Biochemist: The target is a type II toxin-antitoxin system RelE/ParE family toxin from Alphaproteobacteria.

Target sequence: MTKRYRTTREAENDIIRLYLEGYERFGPNQADVYAAGLIAAIEMLAEHPTMVRERRELKPPVRIHRYGSHVIVYMIEDQGIAILRVRYGRENWSGDPLGRRNT

Starting nanobody, numbered sequentially along the chain: QVQLVESGGGLVQAGGSLRLSCAASGFTSRIFAMHWYRQAPGKEREWVAAIFVIFDRTHYADSVKGRFTISRDNAKNTVYLQMNSLKPEDTAVYYCNVVAIVGRGTGEEYWGQGTQVTVSA

This is the structural model for those sequences.
């Protein structure tokens, strides 16, 4: 079956980092449940791409979906969605949704 | 039924190498990650390495970086741990662990029975 979403390298790094941080702070069981749920949320967004409005006020315009303590930053492409970042929800992601100003 | 079978353990001299295998079968859910853990006598189980199957990415504990390599056979749902430059401190029972995605907000862990690695001085 053709995948309905893709992840950027940055998004993959974000997910791996949040898993390892969760493992360190809360142990493997909670980290596993959280990470698996995050992937399921991504799959739901891929099935219903437009359920979350595009935030045209952001630079660049993206769609933002909250999952737990994080936000999933994505956009719609011709053949599905692209997961661009997974940001910690307490960061100032609204001013820099892709995290590019200090990279 | 889900099964994880480790193999490849044994006795080896310090400086030597071993390759562990973990054959995973019976999964109907997608696999998020496969891990190796180890437990030495009298110590708590510690994480060694992971392959995040969903992204095909690897990560290692600092104590094994540069000596151990985790890899996967895409066709067989088998993960390997190549252990080089072995030290007596690496002596432990090595366990395979799989995290599967089972539905919204749910992950399940599966553990193998372990394989003994003994490194003599």
């Amino acid at each position: 079956m053709t995948k309905r979403y893709r992840t950027t390298r940055e998004a993959e790094n974000d997910i791996i980092r949040l898993y390892l941080e969760g493992y360190e702070r809360f142990g493997p069981n909670q980290a596993d449940v959280y990470a698996a749920g995050l992937i399921a949320a991504i799959e739901m967004l891929a099935e219903h791409p437009t359920m979350v409005r595009e935030r045209r006020e952001l630079k660049p315009p993206v769609r933002i979906h909250r999952y737990g303590s994080h936000v999933i930053v994505y956009m719609i492409e011709d053949q599905g969605i692209a997961i661009l970042r997974v940001r910690y929800g307490r960061e100032n992601w609204s001013g820099d949704p892709l995290g590019r100003r200090n990279t | 039924q889900v099964q994880l079978v480790e193999s490849g353990g044994g006795l080896v001299q310090a400086g030597g190498s071993l390759r562990l295998s973990c054959a995973a079968s019976g999964f109907t859910s997608r696999i998020f990650a496969m891990h190796w853990y180890r437990q030495a006598p009298g110590k708590e189980r510690e994480w060694v390495a992971a392959i995040f199957v969903i992204f095909d990415r690897t990560h290692y504990a600092d104590s094994v970086k540069g000596r151990f390599t985790i890899s996967r056979d895409n066709a067989k749902n088998t993960v390997y741990l190549q252990m080089n430059s072995l030290k007596p401190e690496d002596t432990a029972v090595y366990y395979c662990n799989v995290v599967a995605i089972v539905g919204r907000g749910t992950g399940e862990e599966y553990w193998g029975q372990g394989t003994q690695v003994t490194v003599s001085a």

Structural biologist: All the structures and outcomes here are computed predictions, untested by experiment.

Biochemist: What happens with F55L in the nanobody's CDR2, together with T106S and E109L in CDR3?

Structural biologist: This variant is predicted to weaken binding. Phe55 lies against the target's Thr7, Glu12, Ile15 and Ile16, whereas leucine keeps only Ile15. Leu109 removes a negative charge beside the target's Asp32, and position 106 only grazes the surface either way. The lost ring may be the cost, but the replacements aren't tested separately. The start remains the working design.

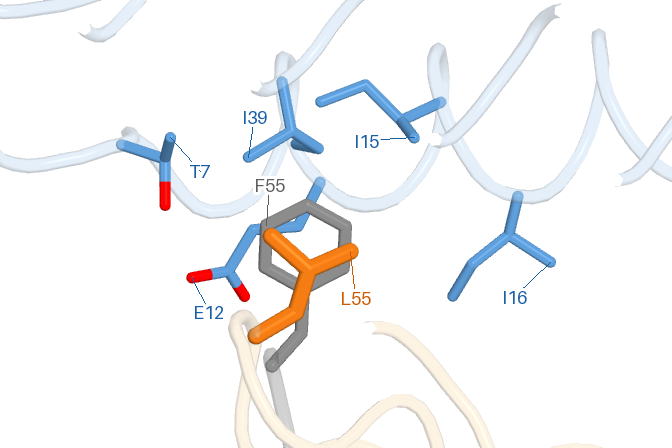
F55L near target Thr7, Glu12, Ile15 and Ile16, with the old side chain gray, the new one orange and target residues blue. In every panel, a dashed line is a polar contact in that particular model; a bond that most other predictions lack is treated as absent in the text.

Biochemist: And H35K in CDR1 with F52L and F55W in CDR2?

Structural biologist: They are predicted to weaken binding sharply, and no reliable pose emerges. The nanobody's His35 normally hydrogen-bonds to the target's Tyr19, while Phe52 covers Ile16, Tyr19 and Leu20. Changing both along with Phe55 probably disrupts the fit against this helical surface, so we keep none of them.

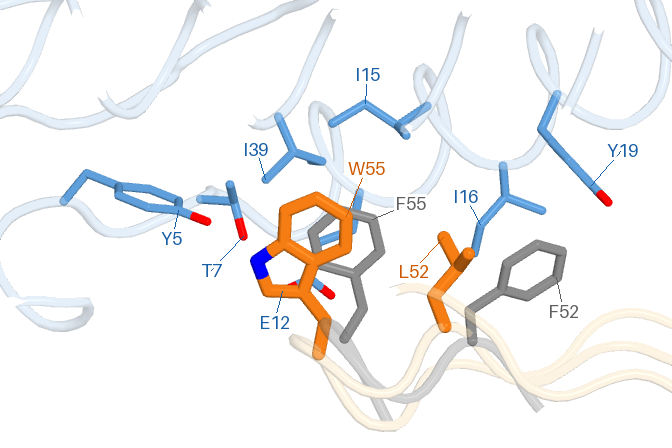
F55W and F52L, with target residues including Ile15, Ile16 and Tyr19.

Biochemist: What about R30K in CDR1?

Structural biologist: Predicted binding is essentially unchanged. Lysine forms the same salt bridge to the target's Glu43 as arginine, suggesting that either positive side chain serves. Arg30 stays.

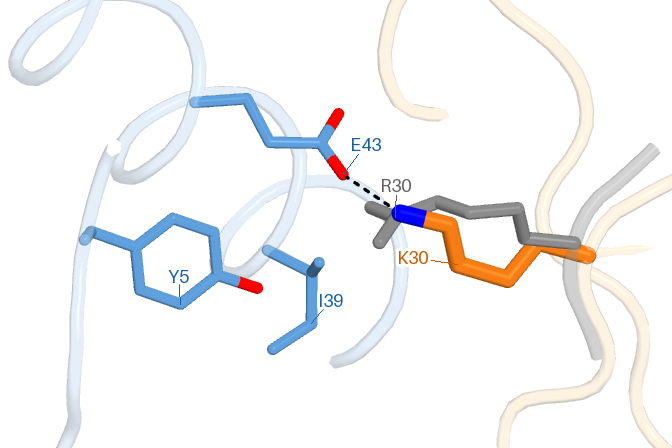
R30K beside target Tyr5, Ile39 and Glu43.

Biochemist: How does I101L in CDR3 fare?

Structural biologist: It is predicted to strengthen binding and enters the working design. Isoleucine touches the target's Ala36 and Ile39, leucine only Ala36, and the nanobody's Phe55 also loses Ile16. Leucine branches farther from the backbone and might sit more comfortably, but the contacts don't explain the gain.

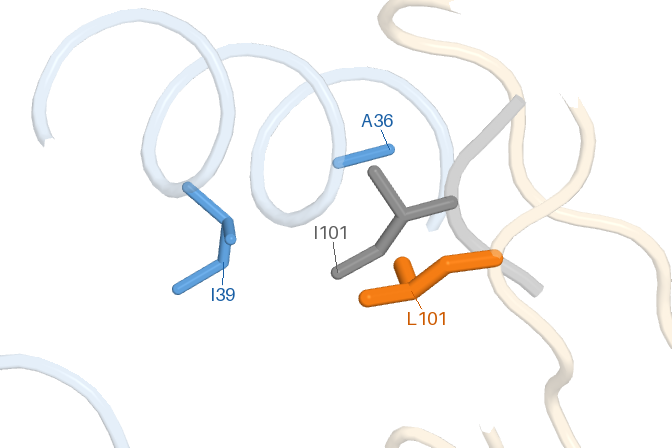
I101L beside target Ala36 and Ile39.

Biochemist: And G107A, in the same loop?

Structural biologist: That too is predicted to strengthen binding, so we carry it forward. Glycine only brushes the target's Asp32 and Ala36, while alanine rests against Asp32. Elsewhere, Phe55 regains the target's Ile16 and framework Trp47 loses Leu20. The added methyl group may fill a small gap or stiffen the loop.

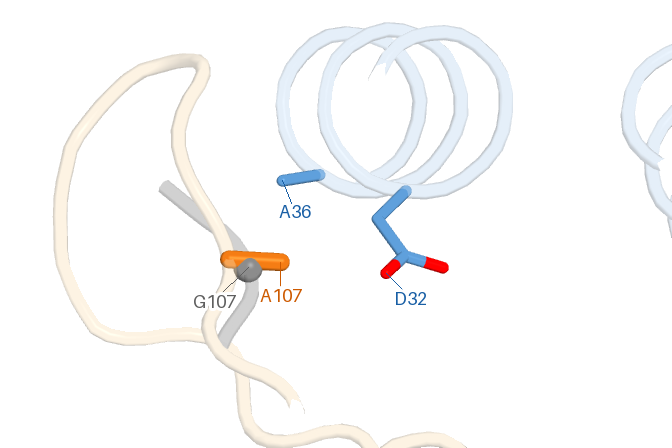
G107A beside target Asp32 and Ala36.

Biochemist: What does R57E in CDR2 do?

Structural biologist: The charge reversal is predicted to weaken binding severely, leaving no dependable pose. Arg57 makes a salt bridge with the target's Glu12, hydrogen-bonds to Asn13 and lies against Arg9 and Ile16. Glutamate might suit Arg9, but it would face a like charge in Glu12, which seems to matter more. We retain arginine.

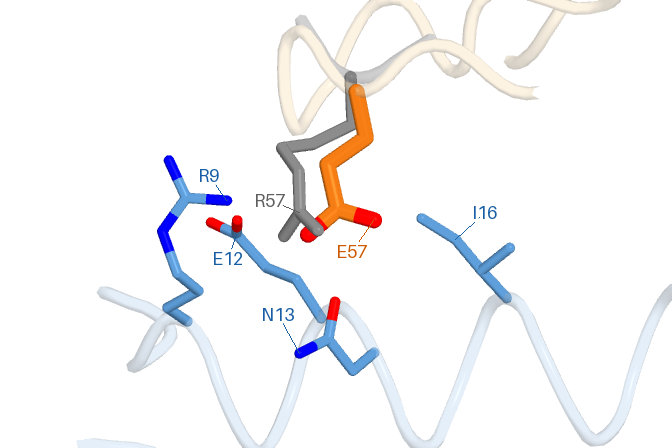
R57E overlaid on the earlier design's pose, near target Arg9, Glu12, Asn13 and Ile16.

Biochemist: What about F32V in CDR1?

Structural biologist: It is also predicted to weaken binding greatly, again without a trustworthy pose. Phe32 sits against the target's Tyr19 and Ala35. With the surrounding residues as they are, the smaller valine probably can't fill that space, and it is set aside.

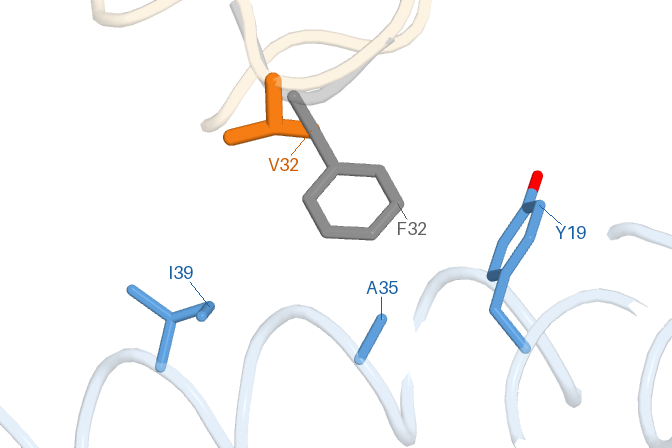
F32V overlaid on the earlier design's pose, near target Tyr19, Ala35 and Ile39.

Biochemist: And its neighbor, with A33L?

Structural biologist: This replacement is predicted to weaken binding, so it isn't kept. Alanine has no stable contact, and leucine reaches the target's Tyr19. However, the nanobody's Phe52 loses Leu20 and its Arg57 stops resting on Arg9. Extra bulk beside Phe32 may nudge CDR2 out of place.

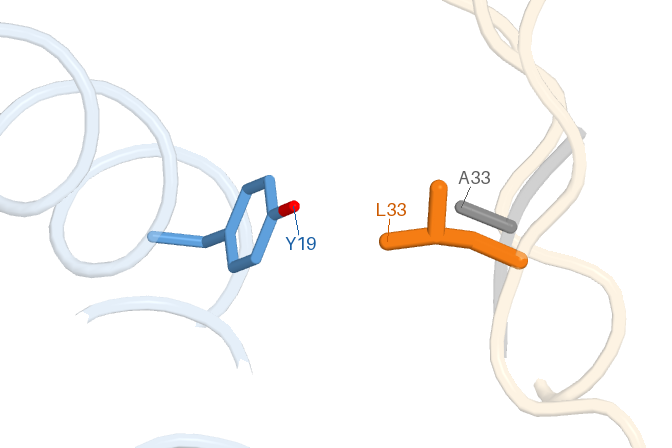
A33L beside target Tyr19.

Biochemist: Suppose we combine F55W, R57W and E109K?

Structural biologist: Together they are predicted to weaken binding substantially. Trp55 shifts toward the target's Tyr5 and Ile39, and Trp57 takes over the patch Phe55 had covered, giving up the salt bridge to Glu12 and the hydrogen bond to Asn13. Lys109 gains a salt bridge to the target's Asp32, but the nanobody's Phe32 loses Tyr19 and its Phe52 loses Ile16. The new contacts apparently don't repay the old, and the working design stands.

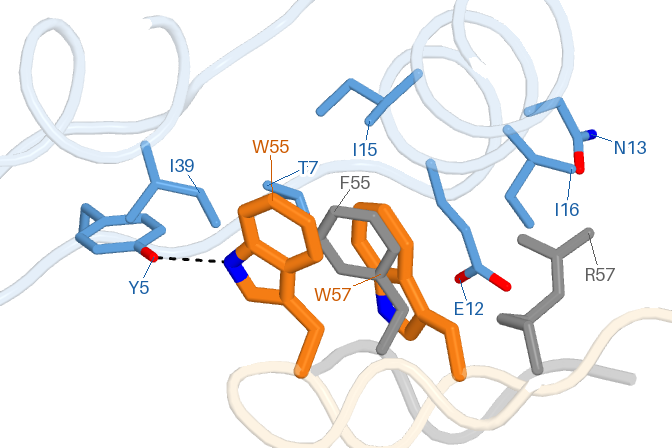
F55W and R57W, with target residues including Tyr5, Thr7, Glu12 and Ile16.

Biochemist: How about I54D in CDR2, with A107G and E109T?

Structural biologist: That set is predicted to weaken binding markedly and is dropped. Ile54 lies on the target's Ile39, a hydrophobic contact that aspartate loses while making a backbone hydrogen bond to Lys3. Gly107 and Thr109 only skim the target. Undoing the alanine probably contributes, as may putting a charge near Ile39.

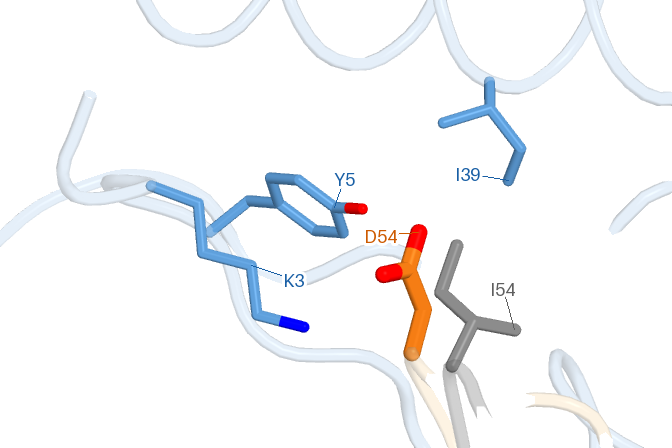
I54D near target Lys3, Tyr5 and Ile39.

Biochemist: What if F32V and A33L come together, along with E109V?

Structural biologist: The combination is predicted to strengthen binding and becomes the working design, although the first two were each unfavorable alone. The pose shifts, and both Val32 and Leu33 meet the target's Ile39. Val109 rests against the target's Asp32, where glutamate had placed a like charge. The nanobody's His35 gains a hydrogen bond to Asp32, and framework Tyr37 switches its hydrogen bond from the target's Tyr23 to Tyr19.

Shrinking position 32 may make room for a larger 33, and removing the repulsion may help. Neither can take the credit alone, especially since the earlier variants that replaced Glu109 fared worse.

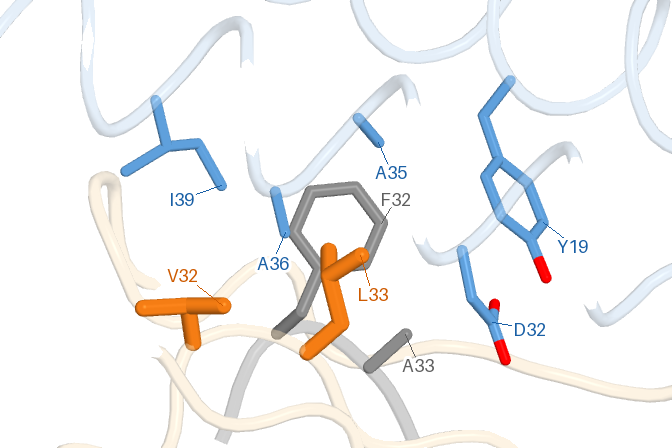
F32V and A33L, with target residues including Tyr19, Ala36 and Ile39.

Biochemist: What comes of R30Y?

Structural biologist: Tyrosine here is predicted to weaken binding considerably. It touches and hydrogen-bonds to the target's Glu43, but the salt bridge is gone, and the nanobody's Phe52 loses Ile15. Since lysine was tolerated, positive charge looks like the important feature. We stay with arginine.

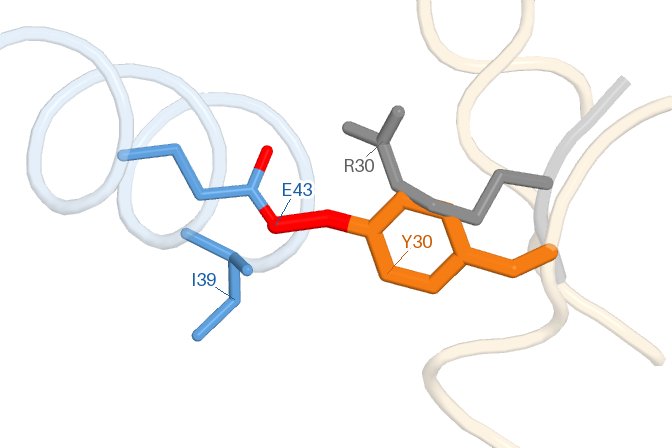
R30Y beside target Ile39 and Glu43.

Biochemist: And H59V in CDR2?

Structural biologist: It makes little difference to predicted binding. Both side chains lie against the target's Ile16, so this contact seems not to need the histidine ring. His59 remains.

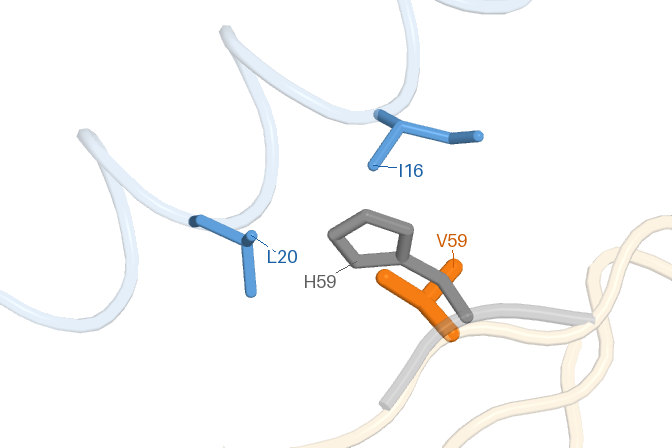
H59V near target Ile16 and Leu20.

Biochemist: What about I54M?

Structural biologist: Methionine is predicted to strengthen binding, and we adopt it. It preserves isoleucine's contact with the target's Ile39 and the backbone hydrogen bond to Lys3, and adds contact with Tyr5 on a strand. Its longer, flexible, nonpolar side chain probably helps by spanning that strand and the helix.

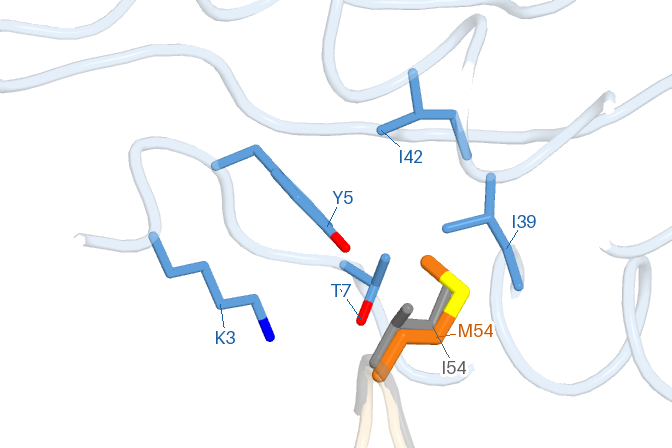
I54M, with target residues including Lys3, Tyr5 and Ile39.

Biochemist: How does L101F turn out?

Structural biologist: It is predicted to weaken binding by a wide margin. Leu101 now fits against the target's Ala36, Ile39 and Ala40, and phenylalanine keeps only the alanines. Some contacts appear elsewhere, but the nanobody's Tyr37 loses Tyr19, Tyr23 and Pro28. The bulky ring may tilt the framework away from the target, so leucine stays.

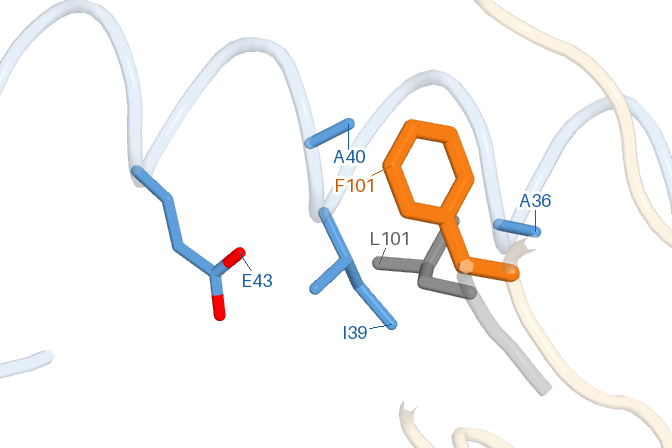
L101F near target Ala36, Ile39, Ala40 and Glu43.

Biochemist: And F55V?

Structural biologist: That is predicted to weaken binding heavily and isn't kept. Valine touches the target's Thr7 and Glu12 but loses Ile15 and Ile16, the hydrophobic pair under phenylalanine. The nanobody's Arg57 and Val109 also each lose a contact. Valine is probably too short, and the variants containing leucine or tryptophan here also did poorly, though alongside other replacements.

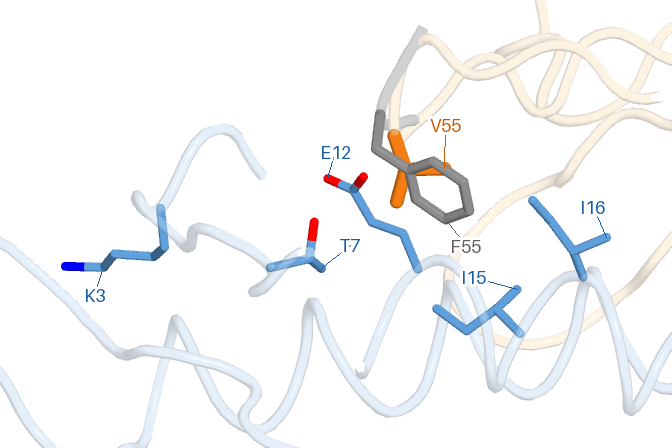
F55V, with target residues including Thr7, Glu12, Ile15 and Ile16.

Biochemist: What does V99I in CDR3 do?

Structural biologist: The extra carbon is predicted to weaken binding, so Val99 stays. Both residues sit against the target's Asp32. Space may be tight, but the contacts show no clear cause.

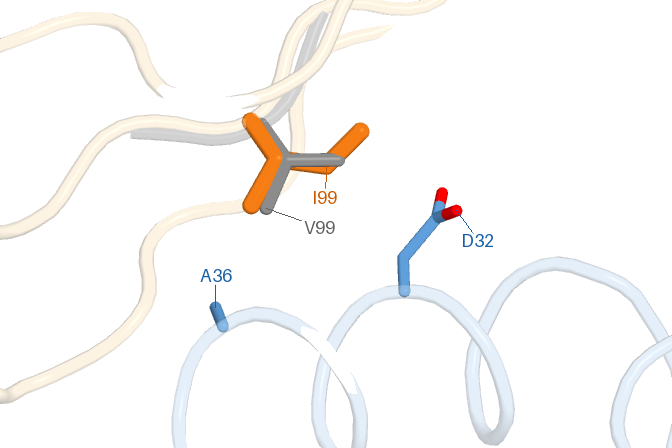
V99I beside target Asp32 and Ala36.

Biochemist: Which design is best overall?

Structural biologist: It is the working design carrying F32V, A33L, I54M, I101L, G107A and E109V. Together these are predicted to strengthen binding greatly relative to the start, with a confidently modelled interface.

Its sequence is: QVQLVESGGGLVQAGGSLRLSCAASGFTSRIVLMHWYRQAPGKEREWVAAIFVMFDRTHYADSVKGRFTISRDNAKNTVYLQMNSLKPEDTAVYYCNVVALVGRGTAEVYWGQGTQVTVSA

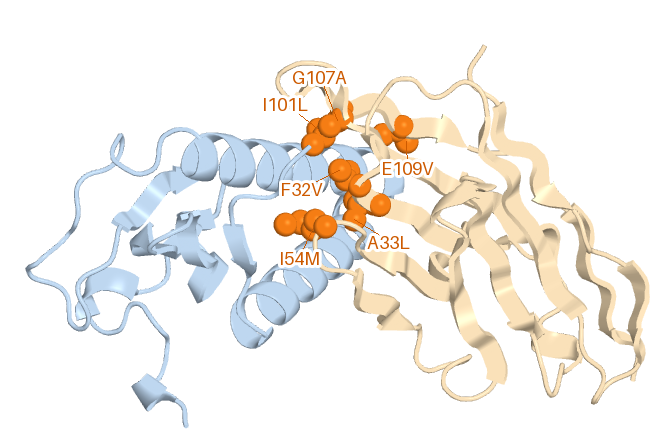
The whole final complex, with the target pale blue, the nanobody pale orange and side chains that differ from the start as orange spheres.

Biochemist: So what does this target want from a binder?

Structural biologist: The predictions favor well-fitted hydrophobic side chains flanked by positive charges. The nanobody's Phe52 and Phe55 cover the target's Ile15, Ile16 and Tyr19, while Val32, Met54 and Leu101 gather around Ile39. Arg57 pairs with the target's Glu12, and arginine or lysine at position 30 pairs with Glu43.

The target's Asp32 is met by hydrogen bonds from His35 and Asn97 and by the small, uncharged Val99 and Val109, with Ala107 nearby against Val33. The nanobody's framework contributes too, with Tyr37, Trp47 and Trp111 lying along the target's surface from Tyr19 to Asn29.

The predictions argue against losing the positive charge at 30 or 57, shrinking Phe55, or enlarging Val99 or Leu101. Position 59 tolerates valine as well as histidine. Val32 and Leu33 are favored only as a set with Val109, so avoid introducing either one alone.